Substitutions in a nanobody against an unannotated Actinomycetes protein

The target was an unannotated protein from an Actinomycetes bacterium, or possibly one domain of it: MIDMDAPQVAMQRGKELSEKLRAVNGVVEVRGKGLLLAAELKPELDAKKIASQLLDQGLIVNGVTSHALRLAPPLTVSSAEIDEAISIIKQVVQ

The starting binder was a 126-residue nanobody: DVQLVESGGGLVQAGGSLRVSCAASGRTSSILAMGWFRQAPGKEREFVAAIIWGNGRTYYADSVKGRFTISRDSAKNTVYLQMNSLKPEDTAVYYCAAITPKSGLSVRFESSYDYWGQGTQVTVSS

Residues are numbered sequentially along each chain, not by an antibody scheme. All structures and binding effects were computed, not measured, and could be mistaken.

The site centred on the target strand Leu59 to Val61, flanked by helices carrying Asp56 and Glu81 and by the loop from Ala72 to Val77. The binder's CDR2 loop met target Leu55 to Gly58, while its CDR3 loop ran along the strand and reached the Ala72 loop and the Glu81 helix. Each variant was built on the best design so far, called the working design.

The first variant changed Leu105 to Tyr. The leucine packed against target Pro73 and Ala85 and shared a backbone hydrogen bond with Ile60. The substitution was predicted to weaken binding greatly. No reliable complex emerged, perhaps because the loop as it stood could not accommodate the ring.

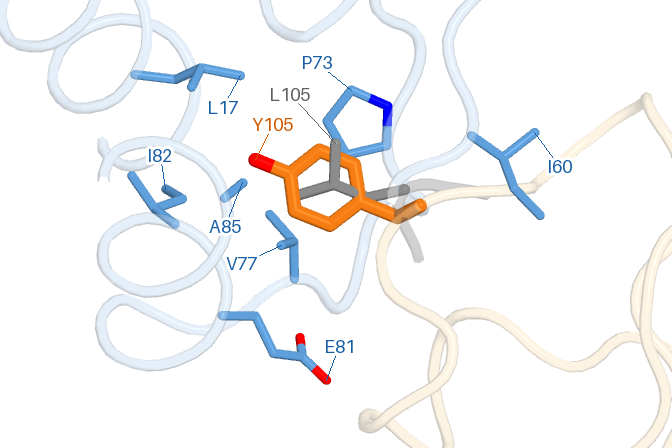
Leu105 (gray) to Tyr (orange), with target residues including Ile60, Pro73 and Ala85 in blue. In every panel, a dashed line is a polar contact in that particular model; the discussion ignores those that don't recur across predictions.

Arg57 to Ile replaced a CDR2 residue that lay against target Asp56 and formed a salt bridge with it. The predicted advantage went to the working design. Isoleucine only grazed Asp56, and losing the charge pair was the likely cost.

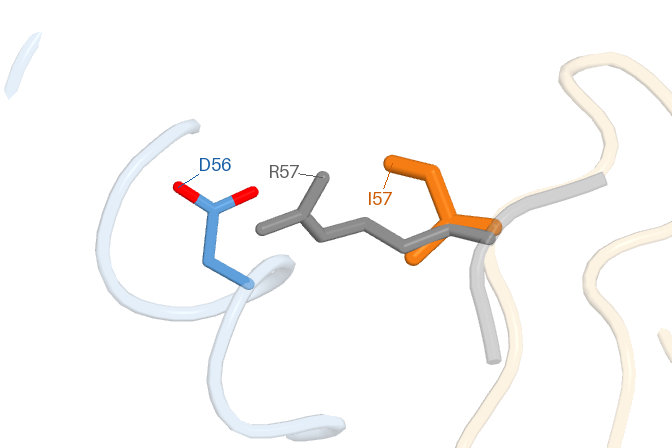
Arg57 to Ile, with target Asp56.

Val107 to Ile enlarged a residue that touched target Gly58 and Ile60 and bonded to the Gly58 backbone. In this binder, the change reduced modelled binding. Isoleucine kept the Gly58 contacts but lost Ile60, suggesting that the extra carbon disturbed a close fit.

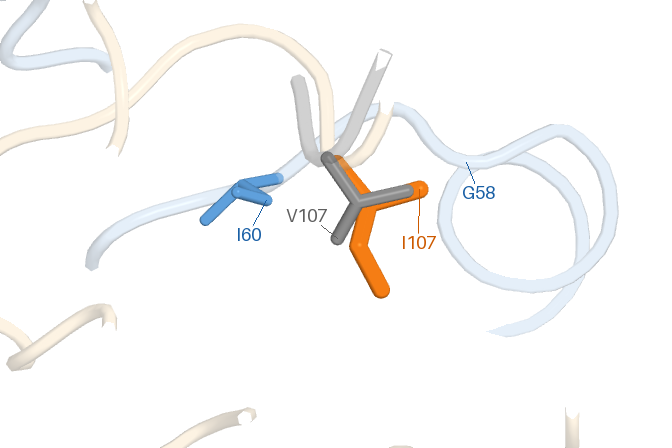
Val107 to Ile, with target Gly58 and Ile60.

Leu105 to Arg put a charge where leucine had met target Pro73 and Ala85. Predicted affinity worsened. Arginine kept the backbone bond but lay against target Ile60 and Pro74, and the bond to target Ala72 passed from binder Gly104 to Ser103. The charge probably suited this nonpolar patch poorly.

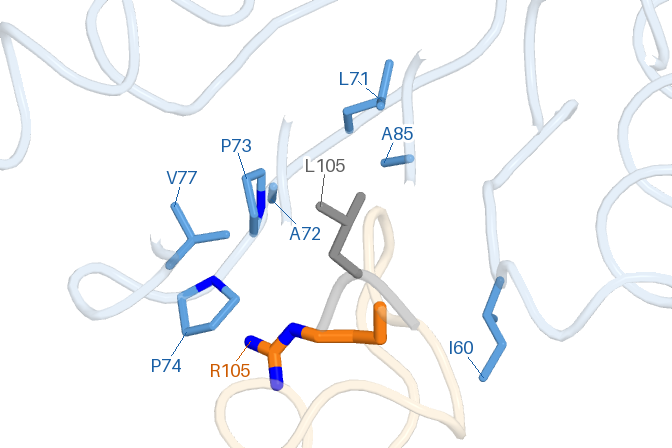
Leu105 to Arg, with target Ile60, Pro73, Pro74 and Ala85.

Arg57 to Asn exchanged the salt-bridge partner of target Asp56 for a short, neutral amide. The computed outcome was negative for binding. Asparagine did hydrogen-bond to Asp56, so polarity alone apparently could not replace arginine's charge and reach.

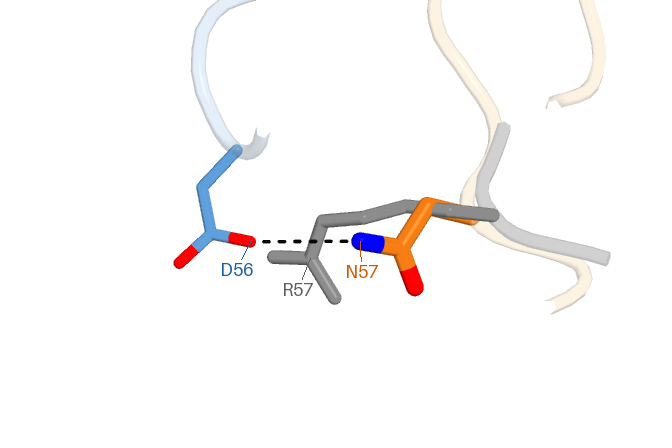
Arg57 to Asn, with target Asp56.

Ser106 to Glu replaced a residue hydrogen-bonded to the backbone of target Gly58. The modelled interaction suffered badly. The binder could not be placed with confidence, possibly because a long, acidic side chain did not fit so near the target backbone.

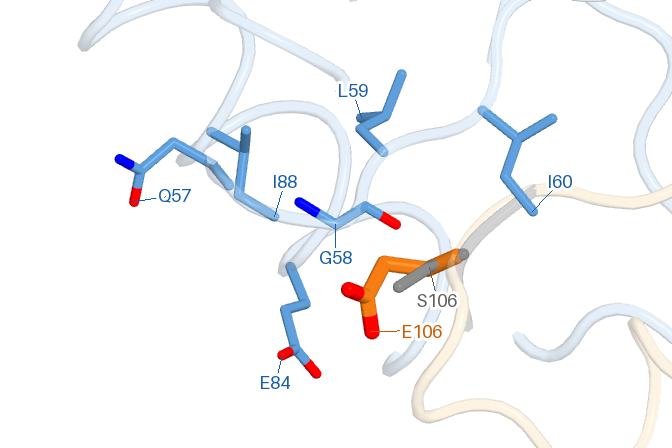
Ser106 to Glu, with target Gly58, Leu59 and Glu84.

Gly104 to Tyr added a ring to a residue held by a backbone bond to target Ala72. The substitution improved predicted binding and entered the working design. Tyrosine kept that bond and packed against target Ile60, while binder Ser106 gained contact with target Leu59. Covering more nonpolar surface probably explained the gain.

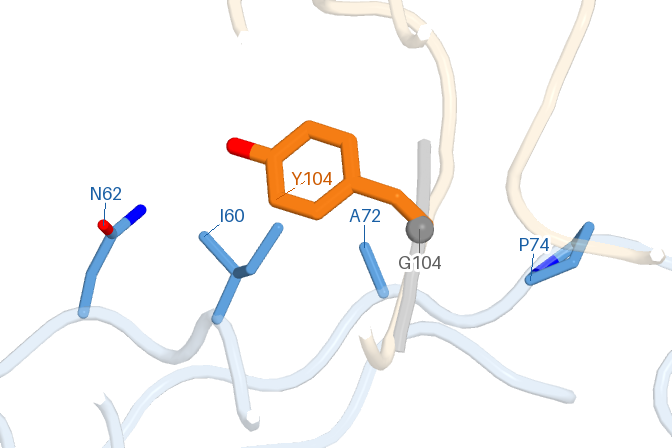
Gly104 to Tyr, with target Ile60, Asn62 and Ala72.

Val107 to Tyr placed a ring where valine touched target Gly58 and Ile60. The prediction favored the working design. Tyrosine retained those contacts, and binder Arg108 gained a hydrogen bond to target Gln57, so the contacts did not explain the loss.

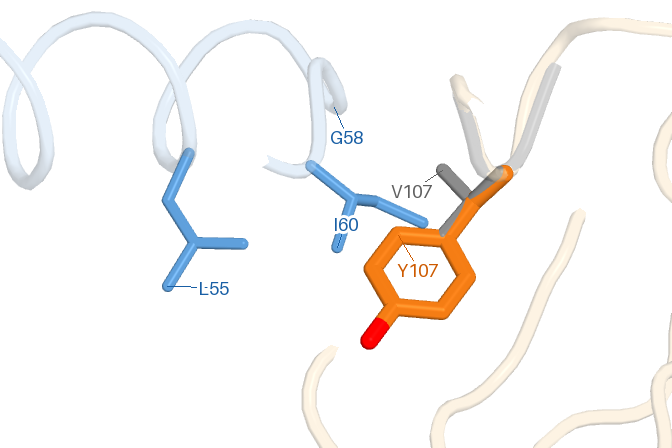
Val107 to Tyr, with target Leu55, Gly58 and Ile60.

Phe109 to Arg replaced a ring resting on target Glu81, Glu84 and Ala85. In this binder, the change sharply reduced predicted binding. No dependable structure resulted. Despite its glutamates, this helix face seemed to favor a flat nonpolar partner over a positive charge.

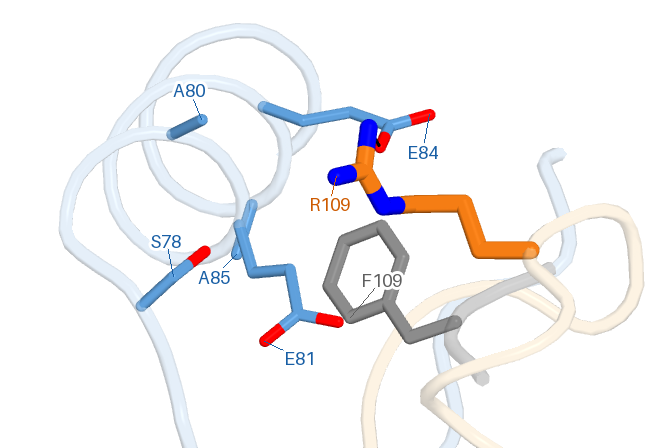
Phe109 to Arg, with target Glu81, Glu84 and Ala85.

Ser111 to Ala removed the hydroxyl from a residue that touched target Thr76 and hydrogen-bonded to Glu81. Predicted affinity worsened greatly. Alanine packed against target Pro74 and Thr76, leaving the missing hydrogen bond as the likely cause.

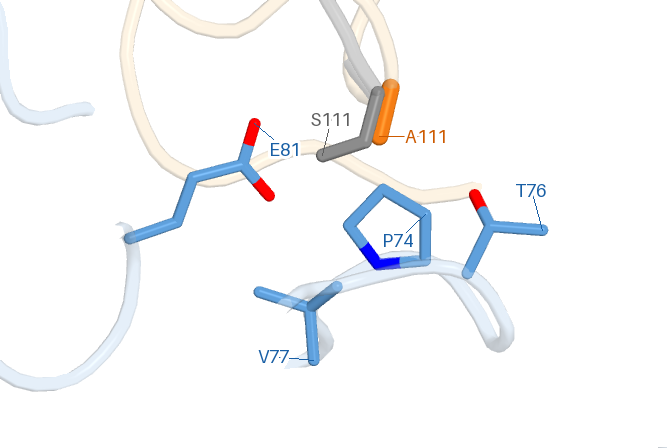
Ser111 to Ala, with target Pro74, Thr76 and Glu81.

Ser111 to Phe put a large ring at the same contact with target Thr76 and Glu81. The computed outcome was strongly negative. The complex was too uncertain to read, but phenylalanine also lacks a hydroxyl and may have added crowding.

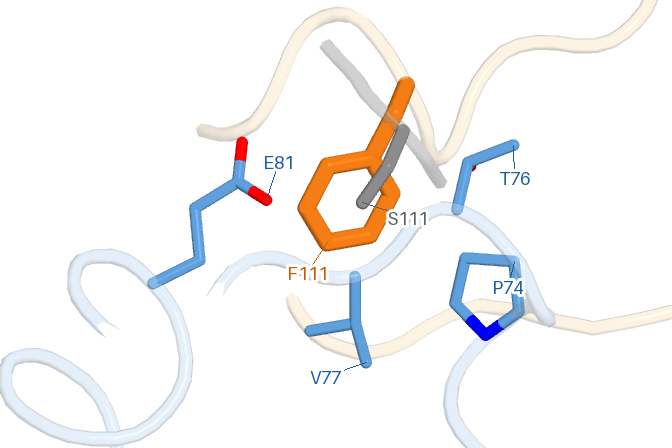
Ser111 to Phe, with target Thr76, Val77 and Glu81.

Ser112 to Glu altered a residue that only brushed target Pro74. The predicted interaction suffered severely, and no clear binding arrangement remained. So faint an original contact did not explain so large a loss.

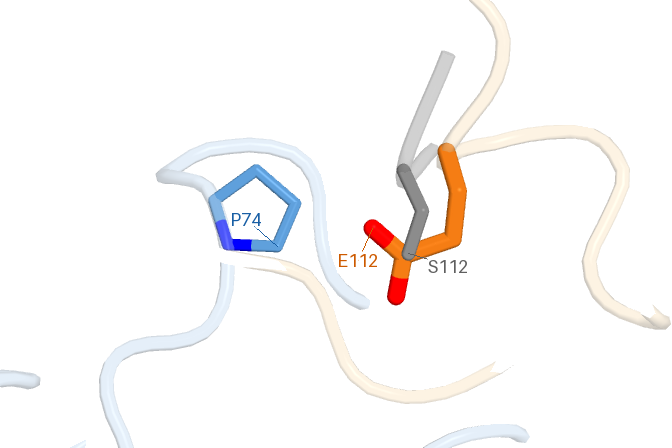
Ser112 to Glu, with target Pro74.

Leu105 to Trp brought the largest side chain to leucine's place against target Pro73 and Ala85. It was predicted to weaken binding greatly. No trustworthy complex was found, and the double ring may have been too bulky for this loop.

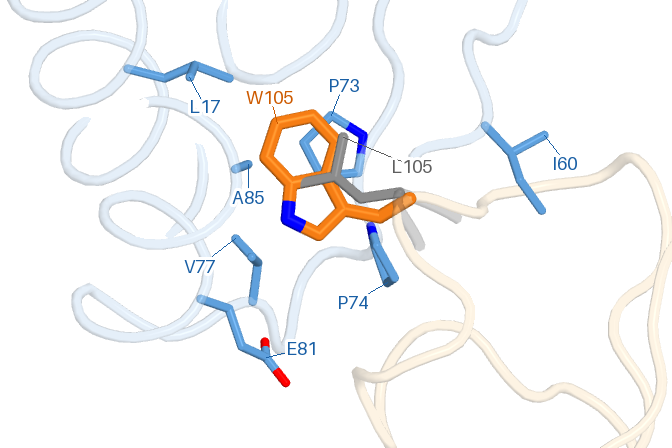
Leu105 to Trp, with target Ile60, Pro73 and Ala85.

Leu105 to His offered a smaller, polar ring to the same target residues. The working design held a large predicted advantage. Placement was again uncertain, suggesting that shape or polarity mattered as well as size.

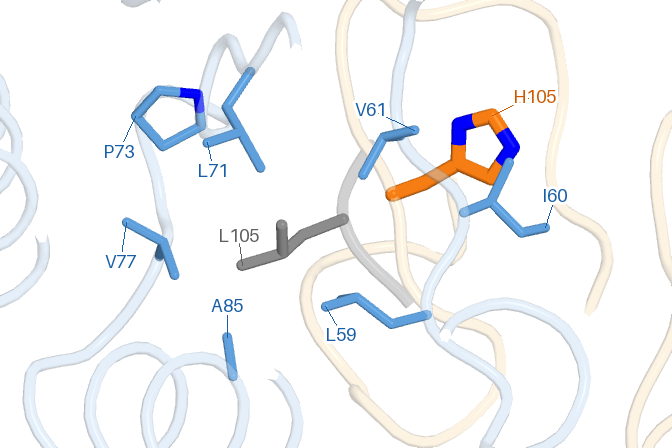
Leu105 to His, with target Leu59, Pro73 and Ala85.

Phe109 to Leu kept a nonpolar residue where the ring had met target Glu81, Glu84 and Ala85. In this binder, it greatly reduced modelled binding and gave no reliable structure. Taken with the arginine result, this suggested a need for the ring's broad, flat surface.

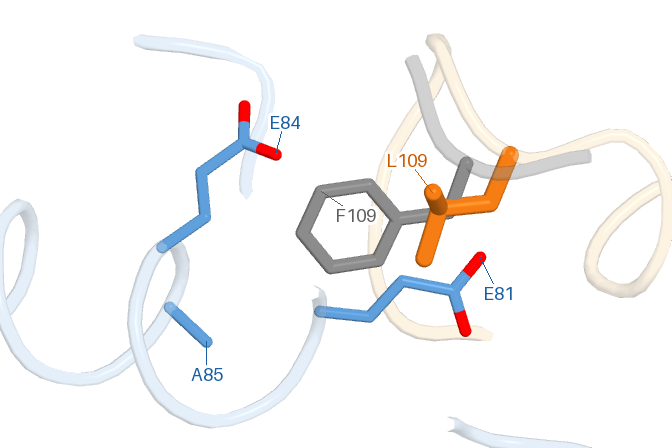
Phe109 to Leu, with target Glu81, Glu84 and Ala85.

Ser103 to Thr added a methyl group to a residue touching target Pro74. Predicted affinity improved, and Thr103 joined Tyr104 in the working design. Threonine packed against target Ala72, Pro73 and Pro74, so its branched side chain probably fitted this nonpolar loop more fully.

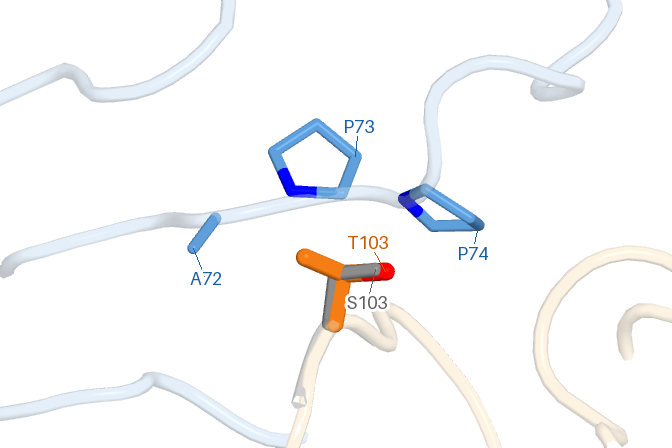
Ser103 to Thr, with target Ala72, Pro73 and Pro74.

Leu105 to Tyr was made in this working design, where leucine touched target Leu59, Pro73 and Ala85. The computed outcome was positive for binding, and the substitution was kept. Tyr105 held the backbone bond to target Ile60 and took over packing against it from binder Tyr104, which gained target Leu59 and Val61. Binder Thr103 left the prolines and formed a backbone bond with target Asn62. The substitution that had fared so poorly in the starting design probably helped here because its new neighbours could repack around it.

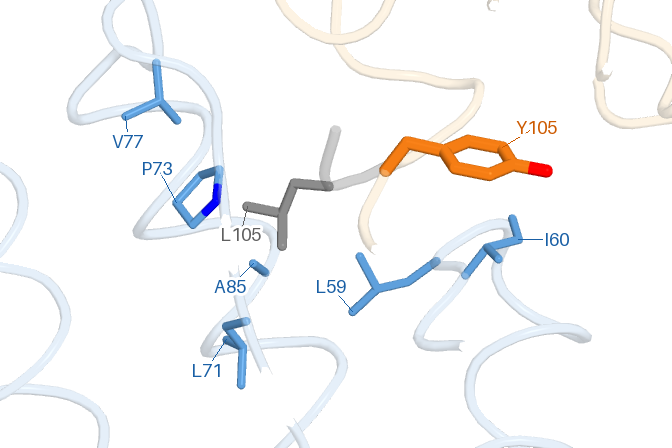
Leu105 to Tyr, with target Leu59, Ile60, Pro73 and Ala85.

Glu110 to Gln removed the charge from a residue whose backbone hydrogen-bonded to target Glu81. The modelled interaction was essentially unaffected, and Glu110 stayed. Glutamine made the same bond, consistent with a contact that depended little on the side chain.

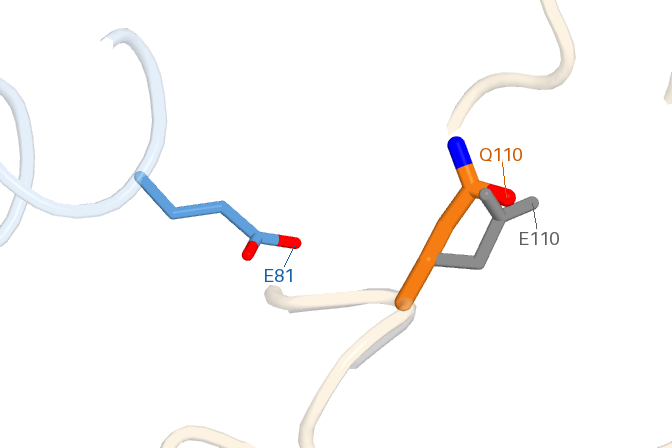
Glu110 to Gln, with target Glu81.

Tyr104 to Gly restored the starting residue where tyrosine now touched target Leu59, Val61, Leu71, Ala72 and Pro73. It was predicted to weaken binding greatly, so Tyr104 stayed. No credible complex emerged. Only Thr103 distinguished this variant from the first, so threonine alone did not rescue Tyr105, which probably depended on the neighbouring ring.

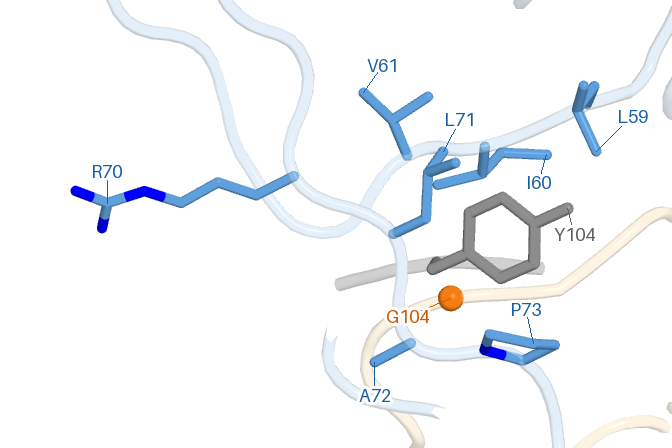
Tyr104 to Gly, with target Leu59, Val61, Leu71, Ala72 and Pro73.

The best design combined Ser103 to Thr, Gly104 to Tyr and Leu105 to Tyr. Its interface was modelled with confidence, and it was predicted to bind far better than the start: DVQLVESGGGLVQAGGSLRVSCAASGRTSSILAMGWFRQAPGKEREFVAAIIWGNGRTYYADSVKGRFTISRDSAKNTVYLQMNSLKPEDTAVYYCAAITPKTYYSVRFESSYDYWGQGTQVTVSS

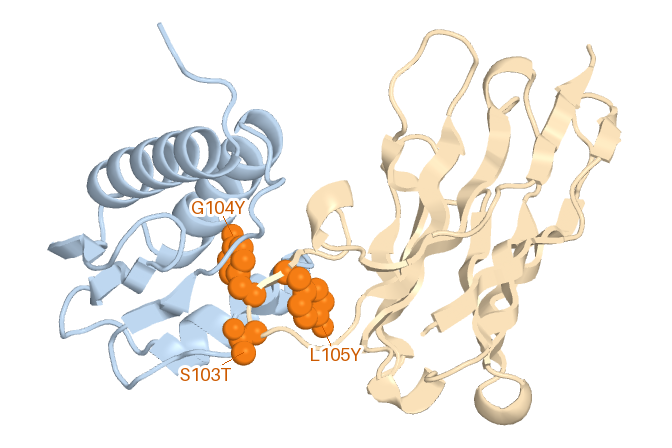
The final complex, with the target pale blue, the binder pale orange and the changed side chains as orange spheres.

Against this target, the predictions favored a CDR3 whose backbone bonded to target Gly58, Ile60 and Asn62 while its side chains covered the adjoining nonpolar surface. Binder Tyr104 covered the patch from target Leu59 and Val61 to Pro73, with threonine preferred to serine at 103. Tyrosine at 105 was favored only with both neighbours in place. In the other settings tried, leucine beat ring-bearing and charged replacements.

Around that core, the predictions favored a long, positive side chain at binder position 57 for target Asp56, a compact valine at 107, an aromatic ring at 109 against the target helix, and small hydroxyl-bearing residues at 106 and 111 for target Gly58 and Glu81. Binder position 110 accepted either glutamate or glutamine. The changes to avoid were neutralizing 57, enlarging 107, removing the ring at 104 or 109, losing the hydroxyl at 111, and placing glutamate at 106 or 112.